The surface this binder covers on ribulose-phosphate 3-epimerase from Mycobacterium bovis is mostly loops, with a few helical residues alongside. It offers a glycine-rich stretch carrying a phenylalanine and an arginine, some small hydrophobic patches, and exposed backbone ready for hydrogen bonds.

The target: MAGSTGGPLIAPSILAADFARLADEAAAVNGADWLHVDVMDGHFVPNLTIGLPVVESLLAVTDIPMDCHLMIDNPDRWAPPYAEAGAYNVTFHAEATDNPVGVARDIRAAGAKAGISVKPGTPLEPYLDILPHFDTLLVMSVEPGFGGQRFIPEVLSKVRAVRKMVDAGELTILVEIDGGINDDTIEQAAEAGVDCFVAGSAVYGADDPAAAVAALRRQAGAASLHLSL

The starting design, a three-helix minibinder of 71 residues: GKEAQEALDAFLDQFTKQYREFAKANKGKAKSIDGQFQLFDEEYPELLEENERLYAEYFKAEEEEEAEAAQ

All structures here are computed, so every effect on binding is a prediction, not a measurement. Each design is built on the baseline, the best so far. Residues belong to the binder unless marked as the target's.

Problem: A23 has no steady target contact, D41 grazes target G148 and Q149, and N51 hydrogen-bonds to target Q149. Is the A23L, D41E, N51L variant worth pursuing?

Solution: Not for binding, which is predicted to be about unchanged, so the baseline stays. The longer E41 forms a salt bridge with target R150, while L51 gives up the hydrogen bond. Gain and loss may cancel.

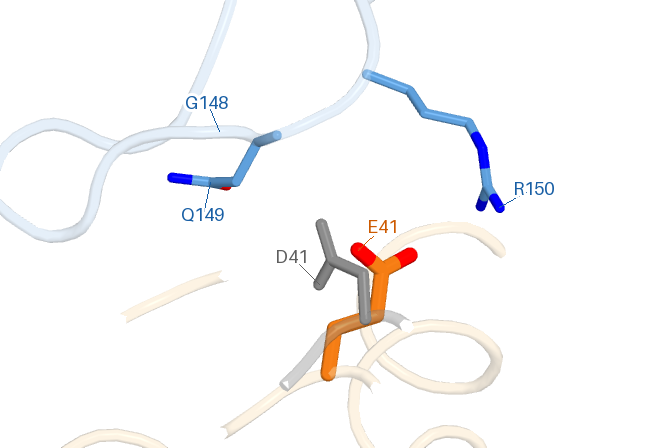
D41E beside target G148, Q149 and R150, with the old side chain gray, the new one orange and the target blue. Only one of the repeated predictions is pictured each time, with dashes for its possible hydrogen bonds; the text follows the consensus of the predictions, so the two can differ.

Problem: In helix 3, Y55 touches target P120 and I152 and hydrogen-bonds to target E143, while F59 rests on target I152, E154 and V155. Any binding benefit from Y55F and F59W?

Solution: None, the pair is a predicted liability. The binder cannot be placed reliably, so contacts cannot show whether the missing hydroxyl or the larger ring matters.

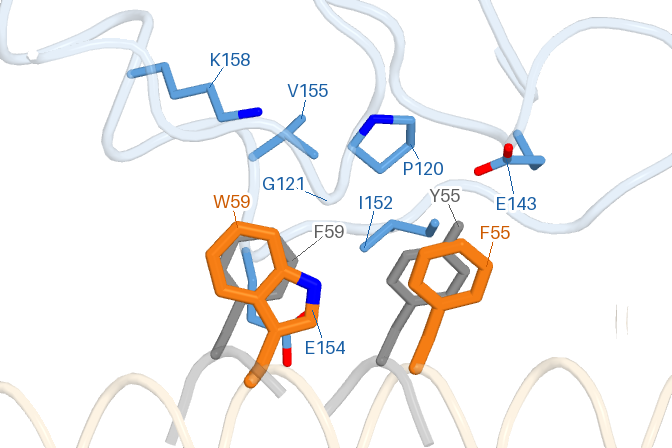
Y55F and F59W near target P120, E143, I152 and V155.

Problem: Loop residue K29 has no steady contact and K31 brushes target A17 to F19. D34 meets target L15 and A16, and N51 bonds to target Q149. True or false: a K29L, K31S, D34E, N51R variant binds about as well as the baseline?

Solution: False, it is predicted to bind worse. Its position on the target is uncertain, leaving the cause open.

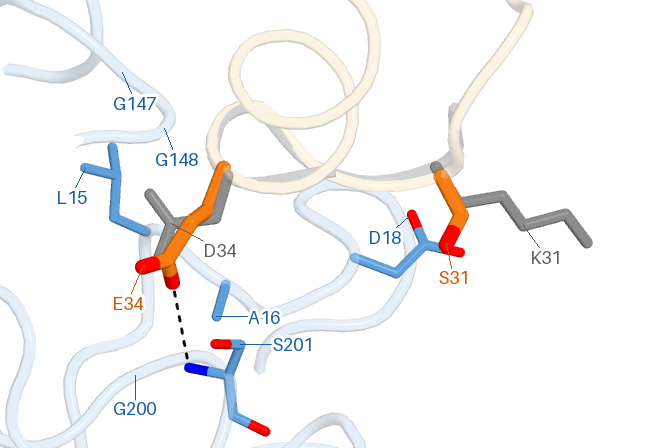
D34E and K31S near target L15, A16, D18 and S201.

Problem: In helix 2, I33 nestles against target L15, F19 and T49, with K31 and D34 nearby; F59 covers target I152, E154 and V155. If we make K31S, I33Y, D34E and F59L, do we lose affinity?

Solution: Yes, predicted affinity falls sharply, and no convincing complex forms. Tyrosine may be too bulky at 33, though it isn't tested alone.

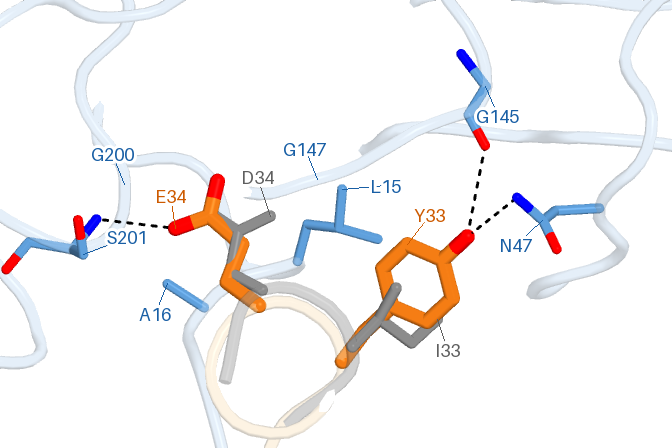
I33Y and D34E near target L15, A16 and N47.

Problem: E52 in helix 3 forms a salt bridge with target R150, while K31 and D41 make only glancing contact. Verdict on K31V, D41I and E52W?

Solution: Strongly detrimental in the prediction, with no dependable placement. Removing two acids near a target arginine plausibly contributes.

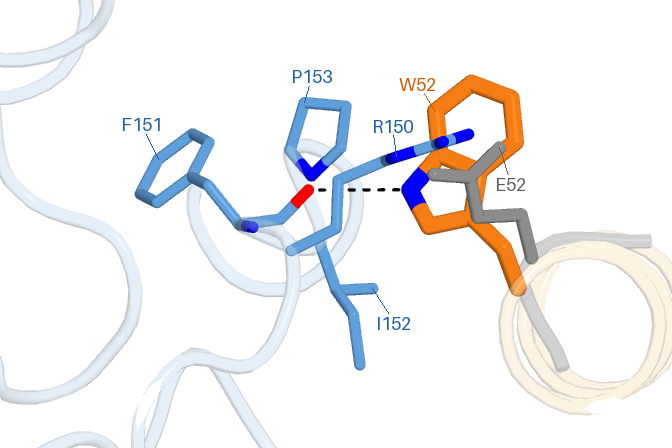
E52W beside target R150, F151 and I152.

Problem: D13 and A67 lack steady contacts, while I33 and D34 both make backbone hydrogen bonds with target L15. Should we expect D13E, I33L, D34E and A67E to leave binding intact, or change it?

Solution: Expect it roughly intact; the baseline stays. Both backbone bonds survive, L33 trades target F19 and T49 for target N47, and E34 bonds to target S201. D34E alone therefore seems unlikely to explain the earlier losses.

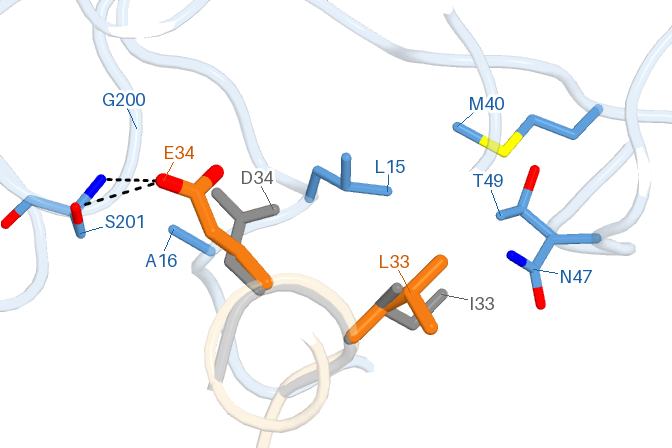
D34E and I33L near target L15, N47 and S201.

Problem: Q18 and Q36 have no steady target partners, and I33 sits against target L15, F19 and T49. Is the Q18E, I33V, Q36M variant worth pursuing?

Solution: Yes, it is predicted to bind better and becomes the baseline. V33 keeps the backbone bond and touches target L15 and F19, while E18 and M36 stay off the interface. Valine may fit more comfortably, or the others may steady the binder; no new contact explains the gain.

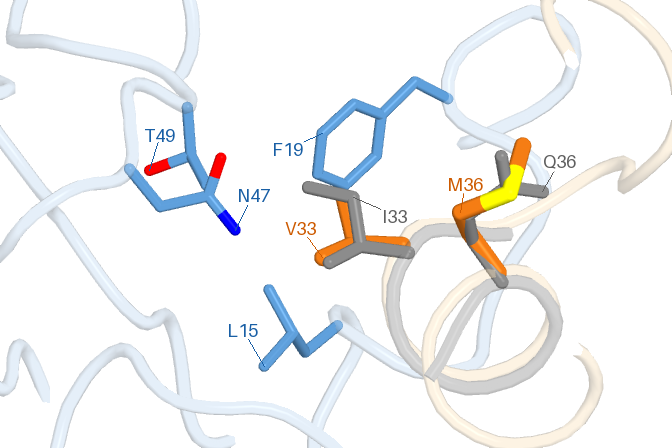
I33V and Q36M, shown with target L15, F19 and T49.

Problem: In helix 1, E6 has no steady contact and T16 leans on target P46. Any binding benefit from E6K and T16A?

Solution: Yes, a predicted benefit, and both carry forward. A16 touches target P46 and F146, while K6 finds no partner. Small, helix-friendly alanine may let the helix settle closer.

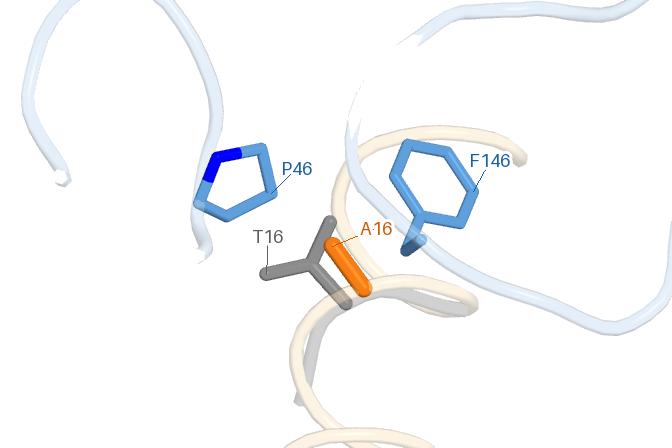
T16A beside target P46 and F146.

Problem: In helix 3, L48 lies along target G148, Q149 and R150, and E52 pairs with that arginine. True or false: an L48K, E52D variant binds about as well as the baseline?

Solution: False, modelled binding is worse. D52 keeps the salt bridge, but K48 retains only target G148. Lost packing and a positive charge near target R150 are plausible causes.

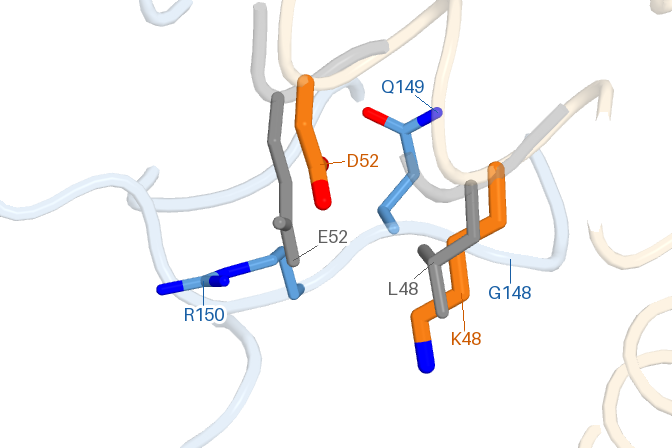
L48K and E52D beside target G148, Q149 and R150.

Problem: K31 skims target A17 to F19, Y58 hydrogen-bonds to the backbone of target G121, and F59 touches target I152 and E154. If we make K31S, Y58F and F59L, do we lose affinity?

Solution: Yes, computed affinity drops steeply, with no trustworthy arrangement to inspect. Changes at 31 and 59 again accompany a loss, but neither is isolated.

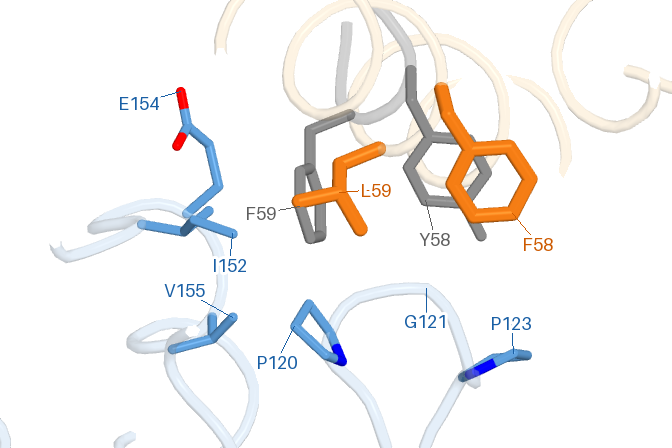
F59L and Y58F near target G121, I152 and E154.

Problem: Q5 grazes target G121, F11 has no steady contact, F15 spans target F146 to G148, and D41 bonds to the backbone of target G148. Verdict on Q5K, F11H, F15L and D41E?

Solution: Beneficial in the prediction, giving a new baseline. K5 bonds to the backbone of target G121, E41 pairs with target R150, and the binder's L15 keeps target F146. Y55 loses its bond to target E143. The new polar links and slimmer residue 15 may share the credit.

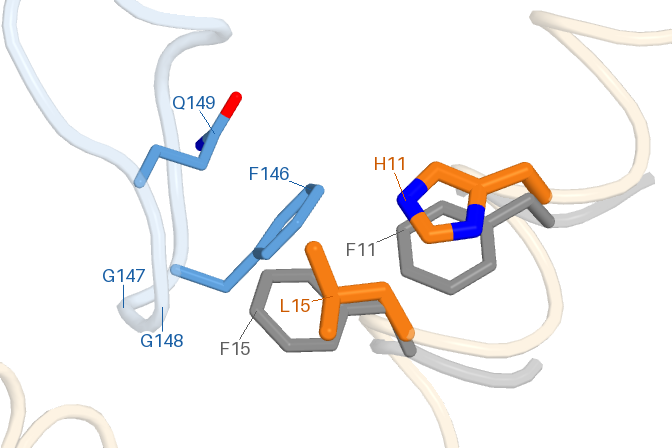
F15L and F11H, shown with target F146, G147 and G148.

Problem: The binder's L15 touches target F146, while D34 touches target A16 and makes a backbone bond with target L15. Should we expect L15W and D34V to leave binding intact, or change it?

Solution: Expect a change for the worse. W15 adds a hydrogen bond to target G147 and V34 keeps the backbone bond, but the binder's A16 and Y19 lose target F146. The large ring may displace its neighbors.

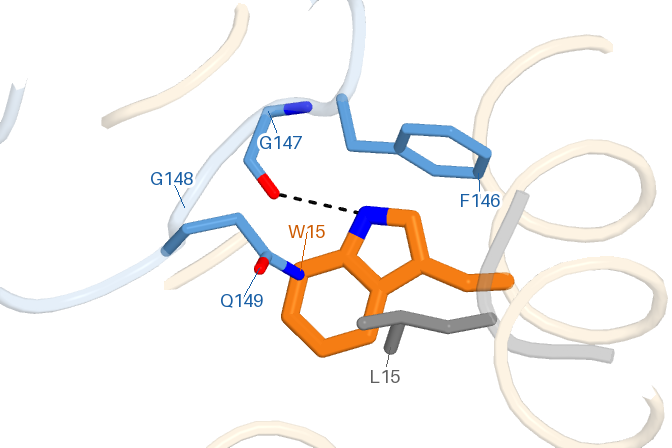
L15W beside target F146, G147 and G148.

Problem: The binder's L15 rests on target F146, V33 and D34 hold the backbone of target L15, and G35 has no steady contact. Is the L15F, V33L, D34M, G35K variant worth pursuing?

Solution: No, it is predicted to bind far worse. L33 and M34 still touch the target, but both backbone bonds vanish, suggesting that the start of helix 2 has shifted.

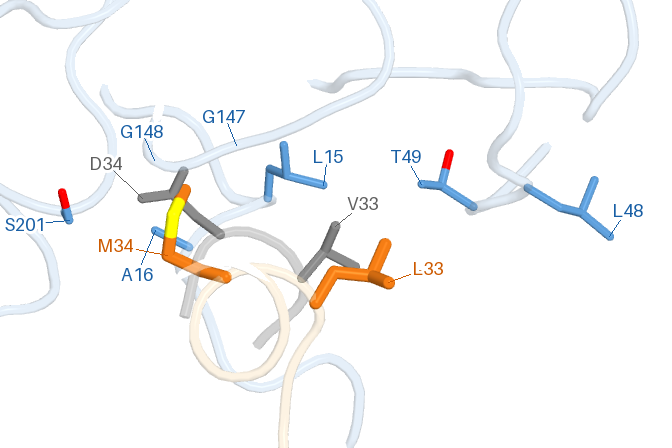
D34M and V33L near target L15, A16 and G147.

Problem: K5 bonds to target G121, H11 has no steady partner, and V33 touches target L15 and F19. Any binding benefit from the reversions K5Q, H11F and V33I?

Solution: None, they are a predicted liability. I33 keeps valine's contacts, but Q5 loses its bond, as does S32 with target A16. Those lost bonds may account for the drop.

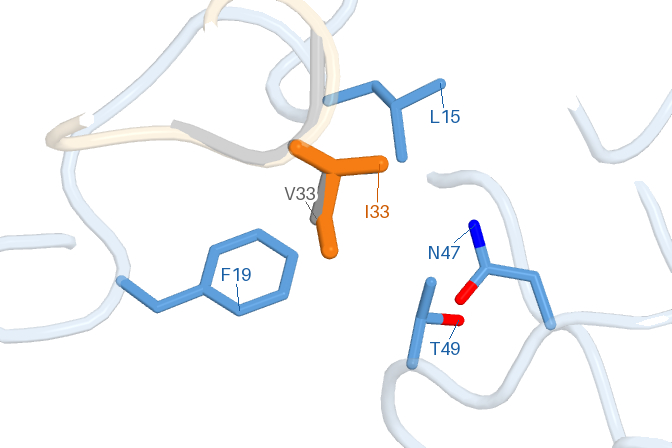
V33I beside target L15, F19 and T49.

Problem: R20 lies against target P46, and Y58 touches and bonds to target G121. True or false: an R20T, Y58Q variant binds about as well as the baseline?

Solution: True, the predictions are about equal, and the baseline stays. T20 only brushes target P46 and Q58 loses steady contact. Both old contacts seem dispensable, although new bonds from E41 and Y55 may compensate.

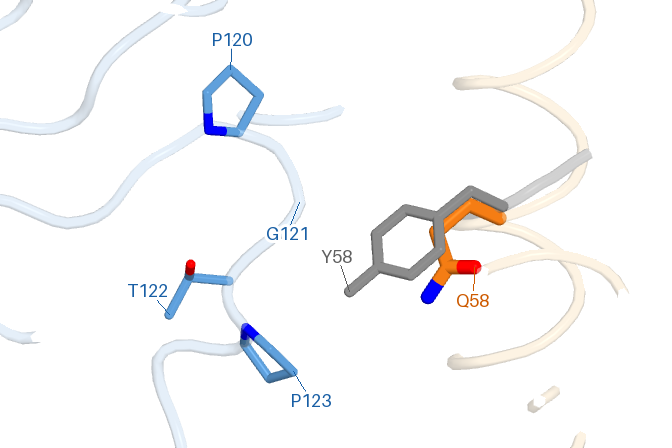
Y58Q near target P120, G121 and P123.

Problem: K5 bonds to target G121, Y19 covers target F146 and G147, D34 holds target L15 and A16, and F59 meets target E154 and V155. If we make K5N, Y19M, D34H and F59L, do we lose affinity?

Solution: Yes, predicted affinity plunges. The placement is too uncertain to interpret, but disturbing contacts on all three helices may be too much.

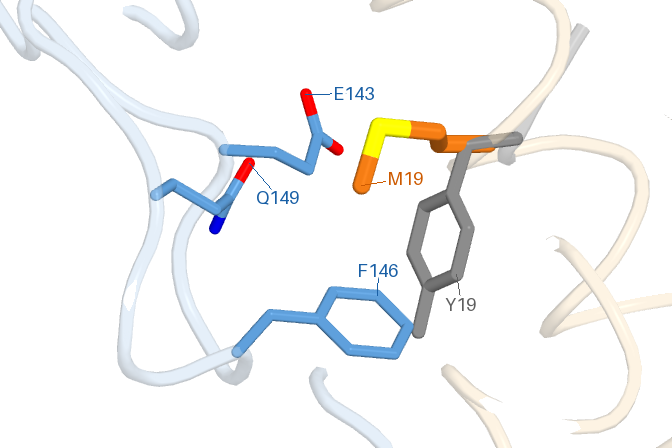
Y19M near target E143, F146 and Q149, with the old binder laid onto the new pose.

Problem: The binder's A16 touches target P46 and F146, E41 pairs with target R150, and Y58 bonds to target G121. Verdict on A16T, E41A and Y58F?

Solution: Detrimental, as modelled. T16 loses target F146, A41 cannot form the salt bridge, and F58 lacks the bonding hydroxyl. Since position 58 tolerates glutamine, the first two changes look likelier causes.

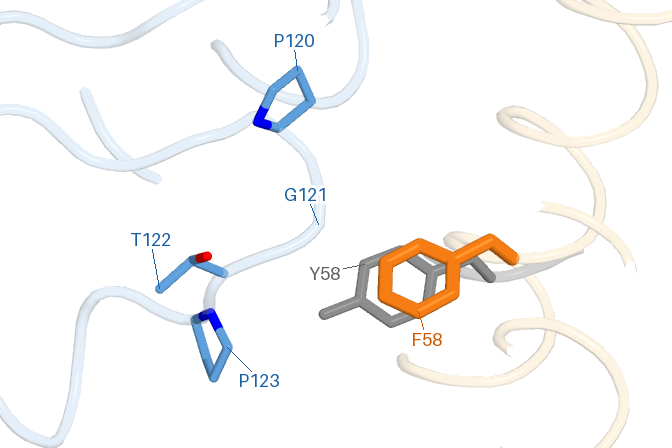
Y58F near target P120, G121 and P123.

Problem: The binder's A16 sits against target P46 and F146, and N51 now only grazes target G148 and Q149. Should we expect A16W and N51Q to leave binding intact, or change it?

Solution: Expect it to weaken. W16 adds target G145 and Q51 bonds to target Q149, but L12 loses target F146 and Y19 loses target G147. Bulk at 16 may prop the helix away.

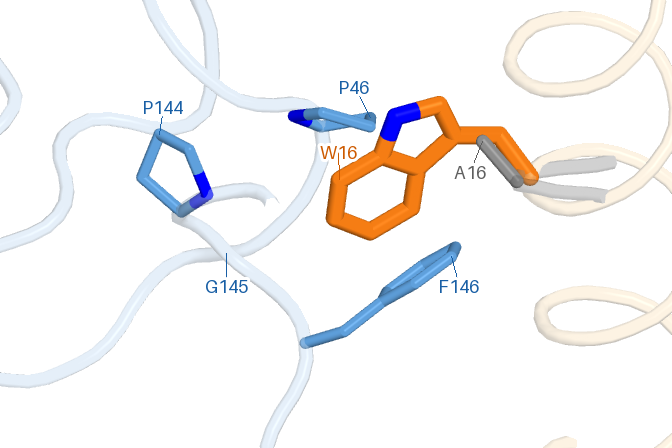
A16W beside target P46, G145 and F146.

The best design carries Q5K, E6K, F11H, F15L, T16A, Q18E, I33V, Q36M and D41E. It is predicted to bind far better than the start, with a confidently modelled interface.

Its sequence: GKEAKKALDAHLDQLAKEYREFAKANKGKAKSVDGMFQLFEEEYPELLEENERLYAEYFKAEEEEEAEAAQ

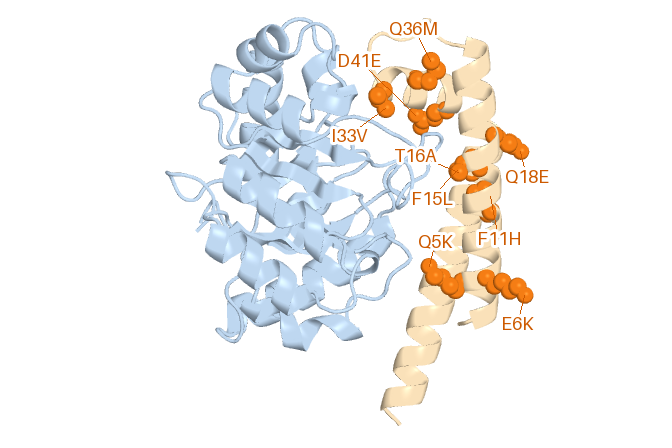
The final complex, with the target pale blue, the binder pale orange and side chains that differ from the start as orange spheres.

The predictions favor modest side chains where helix 1 meets target F146: leucine at 15 and alanine at 16, apparently leaving room for L12 and Y19. They favor keeping the backbone bonds from 33 and 34 to target L15, with compact valine at 33 and an acid at 34. Around target R150, the preferred pattern is glutamates at 41 and 52 with leucine at 48. Lysine at 5 reaches target G121, and aromatic F37, Y55 and F59 supply further packing.

Positions 20 and 58 look more forgiving. The predictions argue against tryptophan at 15 or 16, tyrosine at 33, lysine at 48, stripping away the acids near target R150, and replacing K31 or F59. Because every change comes with others, each of these preferences is an inference.